Nanobody replacements at a cadherin domain of human Protocadherin Fat 4

Target, the Fat 4 cadherin domain: SLNSYSTSLMENLPVGSTVLVFNVTDADDGINSQLTYSIASGDSLGQFTVDKNGVLKVLKALDRESQSFYNLVVQVHDLPQIPASRFTSTAQVSIILLDVNDNPPTF

Starting nanobody (VHH): QVQLQESGGGTVQPGGSLKLSCSAAPEIISRINSMGWFRQAPGQEREFVAGINFYGGYTYYADSVKGRFTISRDNAMNAVYLQMNSVKAEDTAVYYCAAAPAYGIPTTEGGYTYWGQGTQVTVSS

Folding the sequences together gives this model.
């Protein structure tokens, strides 16, 4: 199964922008209809979030001067209706921020 | 249905140039925000080559191709191109086009949702 992801981002991505979509079908064979995602480490300032569909998004405006690199640990849990039966998988996500001022967009 | 279609592969001499093209089917255009190229030599894993973001047109390259390859996009044709210059024997591989809903440029294959069938590039004298 794939449990390591890398991506580069422009620092000026708006809040709510999709950073990465986790492909849980590579890890599971169809029992994953009630999955919960969380960021276990690597995002001390809370810059990112993962929604219920496995979409990693920008939660707070990014600033390369404050932090240019992230190593996130993202956990995927089955629904905790019965805690003794809970399964947890992890993914490592490396994020490098690109400086938008080096290559300003043309309109 | 073919969602991504590569073209432009072939045989090229060391030091030469080749341009690869990838077009995205109309039905996926609204679902993608970045495209990139991966390559796979025999017995190797797919490796990231280059990517381009649709939001600001920013590009990102693997160190092994930086300065030699250029990725570009034609918004009117819904296509991306990989201009391969100063090619080396180690560039021989099947080249795959990939597309993702992410606004970033994923550098691992798991970050991409759509894949082409691949086009062969062979560098030989």
């Amino acid at each position: 199964s794939l449990n390591s992801y890398s991506t580069s981002l422009m620092e000026n991505l708006p809040v709510g922008s999709t950073v990465l979509v986790f492909n849980v079908t590579d890890a599971d064979d169809g029992i994953n209809s009630q999955l919960t995602y969380s960021i276990a480490s690597g995002d001390s300032l809370g810059q990112f979030t993962v929604d219920k569909n496995g979409v990693l998004k920008v939660l707070k405006a990014l600033d390369r001067e404050s932090q240019s690199f992230y190593n996130l640990v993202v956990q995927v849990h089955d629904l905790p209706q019965i805690p003794a039966s809970r399964f947890t998988s992890t993914a490592q996500v490396s994020i490098i921020l690109l400086d938008v001022n080096d290559n300003p967009p043309t309109f | 249905q073919v969602q991504l279609q590569e073209s432009g592969g072939g045989t090229v001499q060391p030091g030469g140039s080749l341009k690869l093209s990838c077009s995205a089917a109309p039905e996926i255009i609204s679902r993608i925000n970045s495209m990139g190229w991966f390559r796979q030599a025999p017995g190797q894993e797919r490796e990231f080559v280059a990517g381009i973001n649709f939001y600001g047109g920013y590009t990102y390259y693997a160190d092994s191709v930086k300065g030699r390859f250029t990725i570009s996009r034609d918004n009117a044709m819904n296509a991306v191109y990989l201009q391969m210059n100063s090619v080396k024997a180690e560039d021989t591989a099947v080249y795959y086009c990939a597309a993702a809903p992410a606004y970033g440029i994923p550098t691992t294959e798991g970050g991409y949702t759509y894949w082409g069938q691949g086009t062969q590039v062979t560098v030989s004298s």

The site lay mainly along the target strands Y5–M10 and V19–V21, with the loop between them and a patch around L98. The nanobody's CDR3 made backbone hydrogen bonds with target S6, S8 and T18, while its CDR2 tyrosines Y55, Y58 and Y60 rested on target residues including P14, M10 and L98. Numbering is sequential along each chain and follows no antibody scheme, and all replacements were in the nanobody. Every structure and binding effect described here came from calculation, not experiment.

1. Y55R was predicted to bind worse than the starting design. The tyrosine in CDR2 had lain against target P14, and the arginine variant could not be placed reliably. An aromatic face suits a proline ring, and a flexible, charged chain was probably a poor substitute.

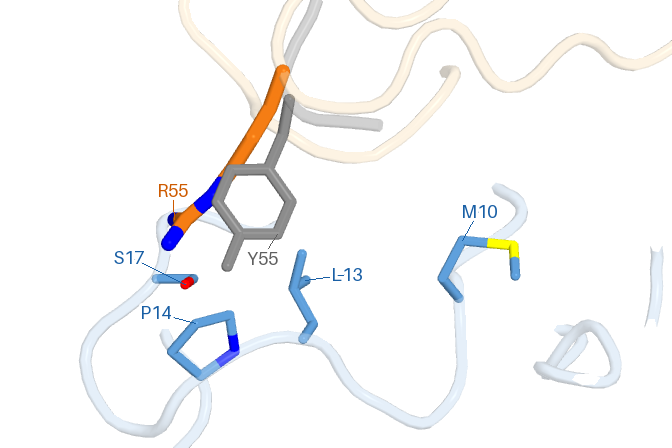
Y55R beside target M10, L13, P14 and S17, with the old side chain gray, the new one orange and target residues blue. Dashes in these pictures mark polar contacts in a single prediction; a bond that most other predictions lack is treated as absent in the text.

2. G104S+G110A scored above the start and became the best design so far. Both CDR3 glycines had only grazed the target. S104 now packed against target T7 and L9 and hydrogen-bonded to T7 and the V19 backbone, while A110 met target N3 and Y5. Elsewhere, nanobody Y55 reached target L13, and nanobody T107 gained a hydrogen bond to target S6. Small side chains seemed to fill unused space, though neither replacement could be credited alone.

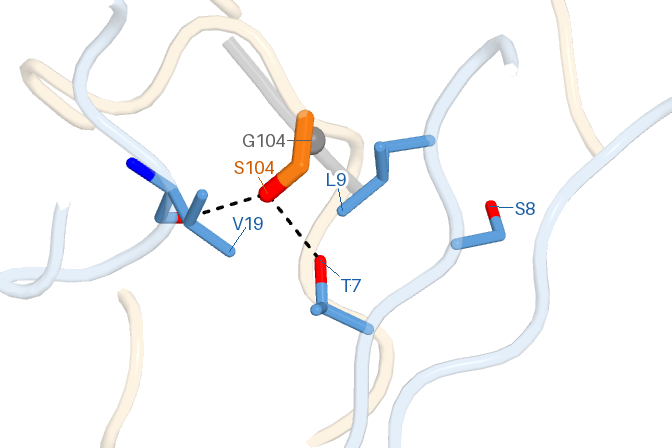
G104S among target T7, S8, L9 and V19.

3. T59S+G111D was strongly disfavored by the calculation, which gave no dependable binding mode. T59 in CDR2 had brushed target N103 and T106, and G111 in CDR3 had brushed target Y5 and L20. Such light contacts explain little, although a carboxylate beside those last two side chains may have been costly.

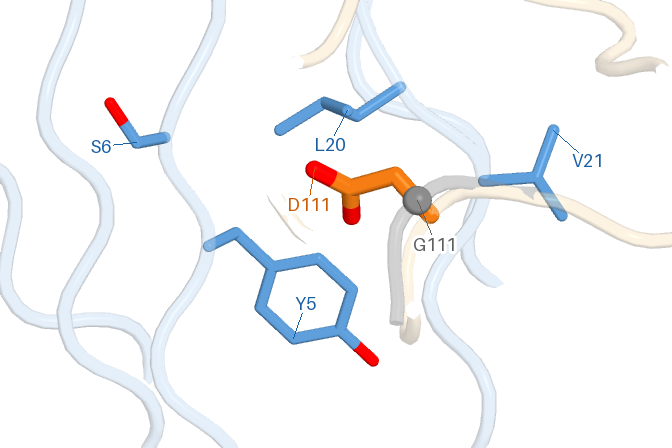
G111D, overlaid on the earlier design's pose, near target Y5, S6, L20 and V21.

4. Y103V+P106V was predicted to bind far worse than the best design so far. In CDR3, Y103 had covered target L13, S17 and T18 and paired with the T18 backbone, while P106 sat on target L20. No convincing complex emerged. Valine offers neither tyrosine's reach nor proline's backbone constraint, and either loss could have mattered.

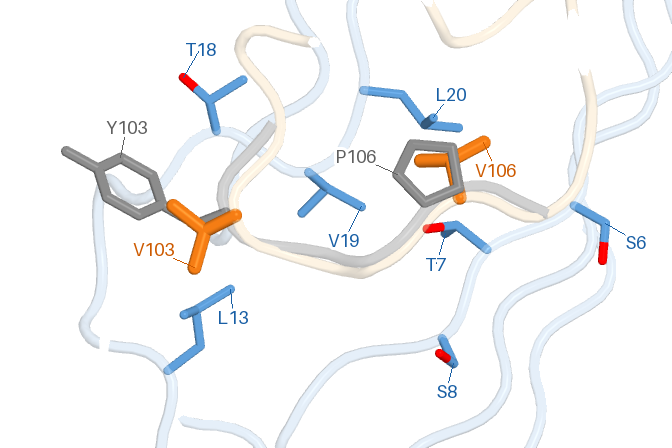
Y103V+P106V, laid onto the earlier design's pose, with target S6–S8, L13 and T18–L20.

5. G57D+A110P was expected to hurt. The backbone of G57 in CDR2 had hydrogen-bonded to target T106, whereas D57 held no lasting contact. P110 touched target N3 and Y5 just as alanine had. The lost bond or tighter limits on loop conformation might account for the decline.

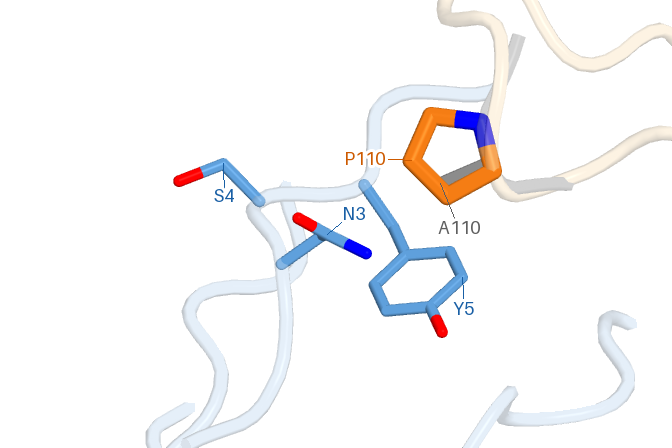
A110P next to target N3, S4 and Y5.

6. Y103A+S104Y scored far below the best design so far, and its placement was uncertain. Alanine removed the ring that had lain on target L13, S17 and T18. Tyrosine put a large ring where serine had fitted between target T7, L9 and V19, probably too tight a space for it.

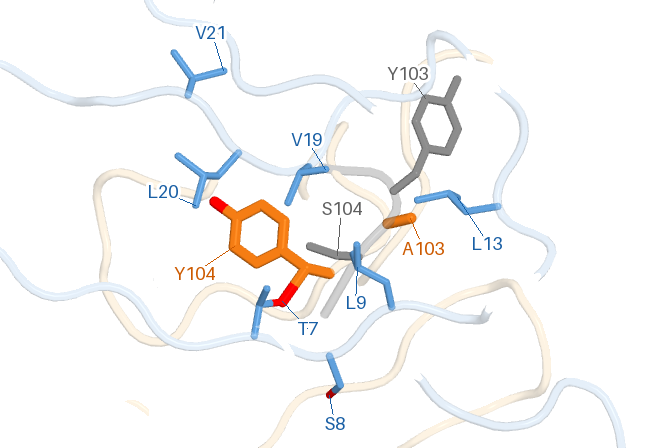
Y103A+S104Y with target T7–L9, L13 and V19–V21.

7. I52V+Y103H was favored by the calculation, and both replacements were carried forward. H103 kept the packing on target L13, S17 and T18 and the backbone pairing with T18, and added a hydrogen bond to the T18 backbone. Nanobody Y58 lost its contact with target N103. Imidazole can pack like a ring while offering a polar nitrogen, which plausibly suited this exposed backbone. Position 52 in CDR2 had no persistent target contact before or after, but an indirect contribution remained possible.

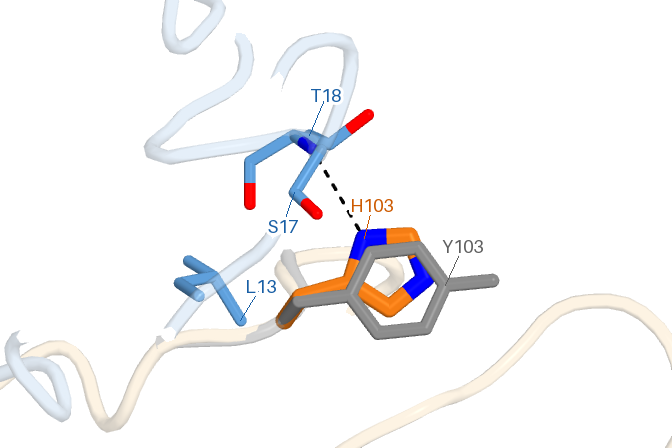
Y103H against target L13, S17 and T18.

8. Y55T+G111R was predicted to be strongly deleterious. No reliable pose was found. Threonine removed the ring that had covered target L13 and P14, and arginine brought bulk and charge where glycine had skimmed target Y5 and L20. Either could have unsettled the interface.

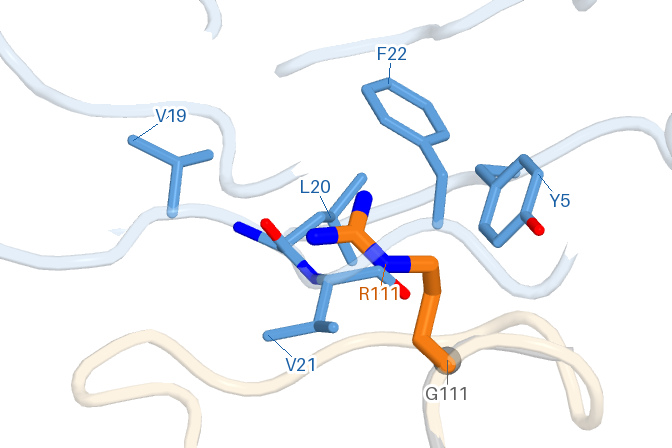
G111R, superimposed on the earlier design's pose, near target Y5 and V19–F22.

9. P106Y alone was predicted to bind far worse. Proline had rested on target L20, and with tyrosine the model settled on no clear arrangement. The larger ring may not have fitted, or CDR3 may have needed proline to hold its shape.

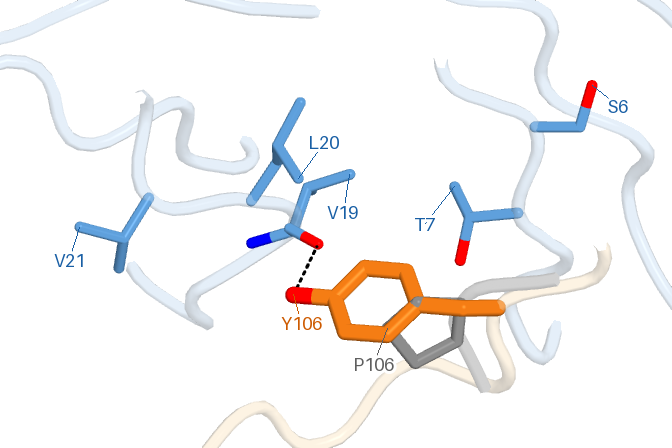
P106Y with target S6, T7 and V19–L20–V21.

10. S104T was predicted to be beneficial and became the best design so far. Threonine kept serine's hydrogen bonds to target T7 and the V19 backbone, along with its packing on T7 and L9, and now also packed against V19. Its extra methyl group apparently filled a small hydrophobic gap without sacrificing the hydroxyl. The gain came even though nanobody H103 lost contact with target L13.

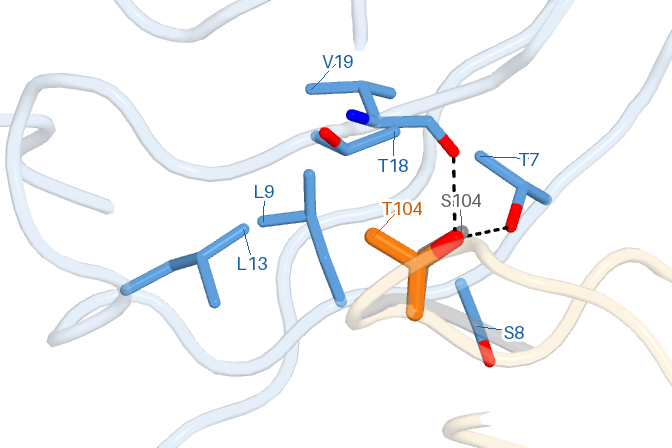
S104T among target T7–L9, L13, T18 and V19.

11. Y58R+P106I scored far below that design. Y58 in CDR2 had hydrogen-bonded to the target S8 backbone and lain across target L9, M10, L98 and, once again, N103. In a shifted pose, arginine instead met target M10 and D102 and bonded to the D99 backbone. I106 still touched target L20, but nanobody T104 lost its packing on target T7. The new contacts apparently did not make up for the old fit.

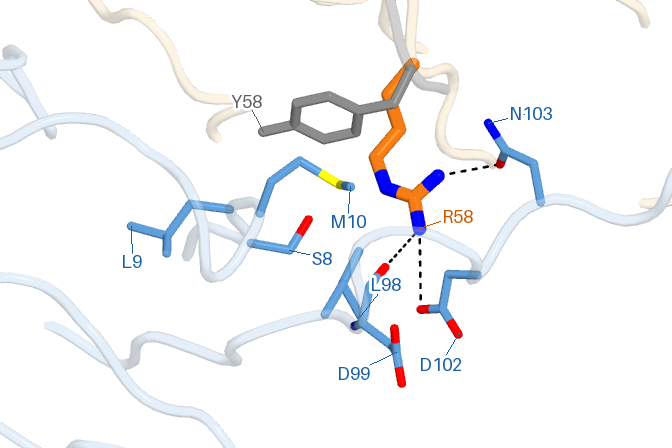
Y58R with target S8–M10, L98, D99, D102 and N103.

12. I105G+A110L was expected to hurt badly, and yielded no trustworthy complex. I105 in CDR3 had used its backbone to bond with target T7 and S8, while A110 leaned on target Y5. Glycine may have loosened that strand-like segment, or leucine may have crowded the target tyrosine.

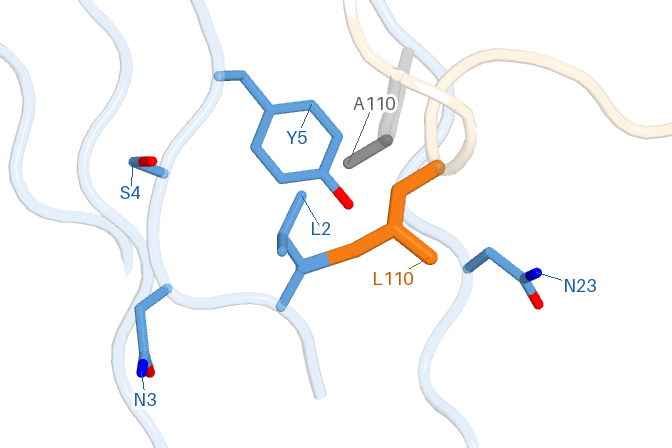
A110L near target L2–Y5 and N23.

13. I105L+P106T was also heavily disfavored by the calculation. The old residues had supplied backbone bonds to target T7 and S8 and packing on target L20, and the variant's position was unresolved. Leucine is a mild exchange for isoleucine, so suspicion fell on the lost proline, although the two effects were not separated.

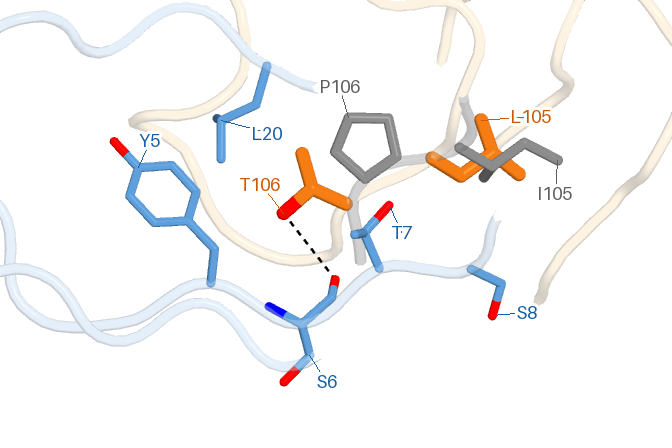
I105L+P106T alongside target Y5–S8 and L20.

14. G57L+P106G was predicted to bind far worse. By this stage G57 had no stable target contact, and leucine added none. G106 gave up the packing on target L20 for a backbone hydrogen bond to target T7. Nanobody Y58 also lost its packing on target L9, as did nanobody T104 on target T7, which suggested that a more flexible loop seated less well.

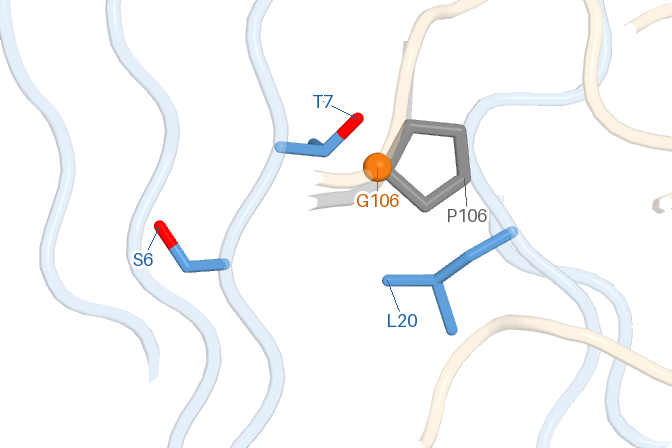
P106G beside target S6, T7 and L20.

15. For I105T+A110W, the prediction was strongly deleterious. T105 preserved the backbone bonds to target T7 and S8, and W110 touched target N3 as well as Y5, the alanine's partner. The contacts did not explain the drop.

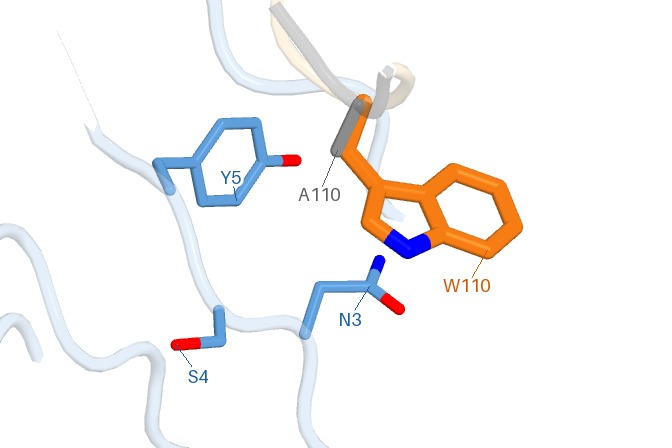
A110W against target N3, S4 and Y5.

16. I105F+P106K scored far below the best design so far and could not be positioned with confidence. Phenylalanine added bulk to the segment paired with target T7 and S8, and lysine put a flexible, charged chain where proline had met target L20. The result again fitted a need for proline, without isolating it.

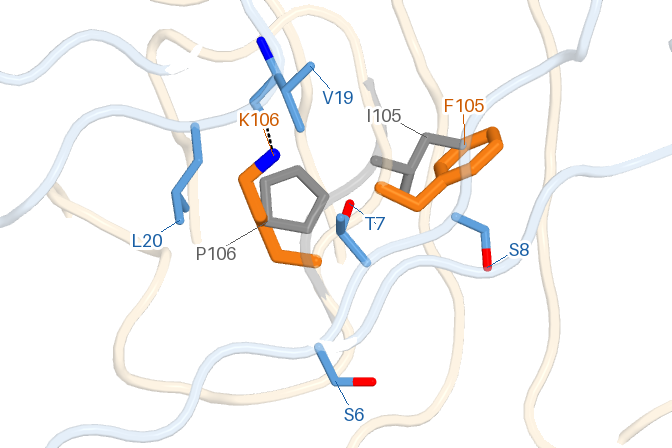
I105F+P106K with target S6–S8, V19 and L20.

17. T107S was predicted to be roughly neutral and was not kept. Serine reproduced this CDR3 threonine's hydrogen bonds to the backbone and side chain of target S6. The hydroxyl and main chain seemed to do the work here, with little help from the methyl group.

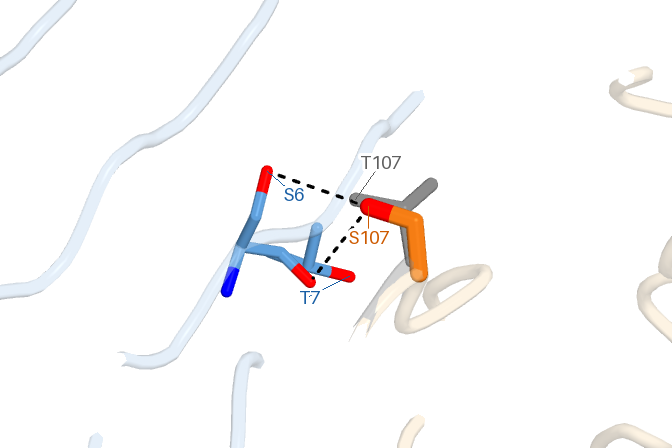
T107S next to target S6 and T7.

18. Y58I+T104I was expected to hurt severely, and no credible pose resulted. Y58 had bonded to the target S8 backbone, and T104 to target T7 and the V19 backbone. Isoleucine's side chain can make none of these bonds, so hydrophobic packing alone was probably insufficient at one or both positions.

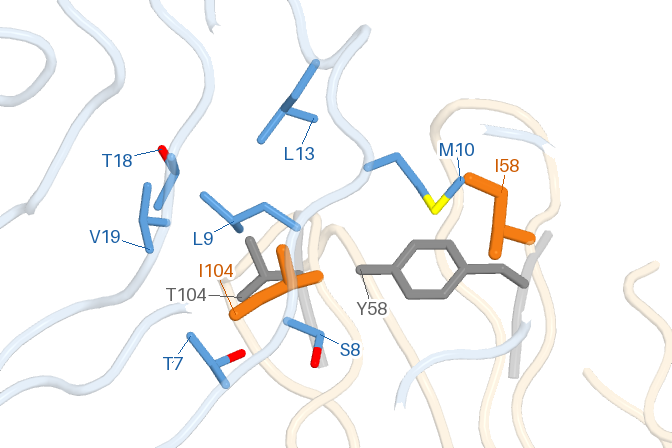
Y58I+T104I with target T7–M10, L13, T18 and V19.

19. Y58W was predicted to bind worse. Tryptophan stayed on target L9 and M10 but lost the bond to the S8 backbone and the packing on target L98 and N103. The site appeared to prefer tyrosine's shape and hydroxyl over a larger aromatic surface.

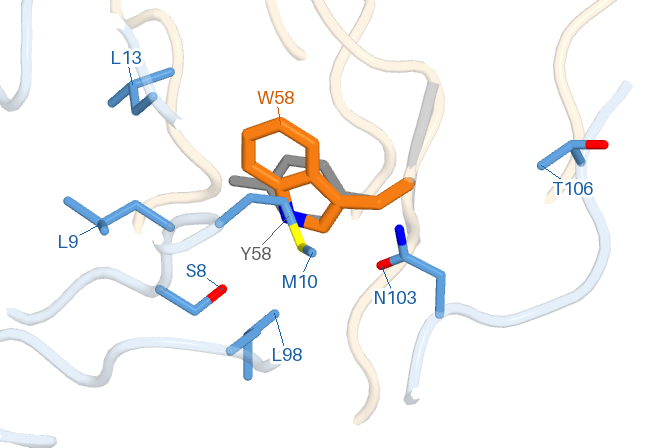
Y58W among target S8–M10, L13, L98, N103 and T106.

The best design overall was design 10, which carried I52V+Y103H+G104T+G110A relative to the start. It was predicted to bind far better than the starting nanobody, with moderate confidence in the modelled interface.

Final sequence: QVQLQESGGGTVQPGGSLKLSCSAAPEIISRINSMGWFRQAPGQEREFVAGVNFYGGYTYYADSVKGRFTISRDNAMNAVYLQMNSVKAEDTAVYYCAAAPAHTIPTTEAGYTYWGQGTQVTVSS

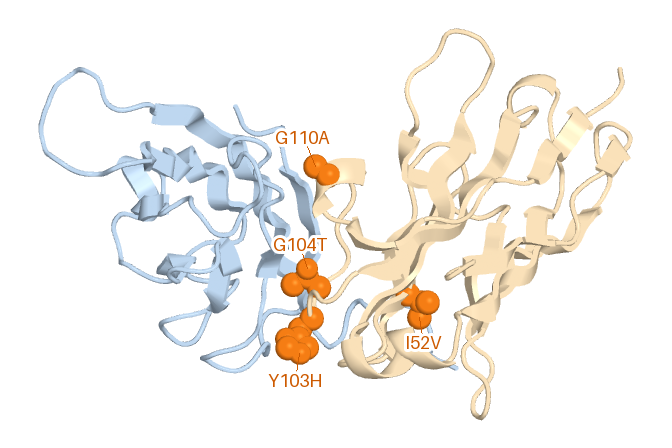
The whole final complex, with the target pale blue, the nanobody pale orange and side chains that differ from the start as orange spheres.

For this target, the predictions favored a CDR3 that pairs with exposed backbone: nanobody positions 105, 107 and 108 along target S6–S8, and position 103 at target T18. Nanobody position 104 did best with a small hydroxyl side chain, and threonine over serine was the only gain traced to a single replacement. Either served at 107. Histidine at 103 and alanine at 110 were favored too, though each arrived with another change. In CDR2, the predictions favored keeping Y55 on target L13 and P14, and Y58 across target L9, M10 and L98. Nanobody Y60, P101 and T108 also held contacts but were never varied.

The clearest thing to avoid was replacing nanobody P106, since every design that did so was predicted to bind far worse. Designs that altered I105, G57 or G111, enlarged A110 or introduced arginine, lysine or aspartate were also disfavored, although most of that evidence came from paired replacements. Overall, the calculation preferred small, close-fitting changes that left the backbone hydrogen bonds intact.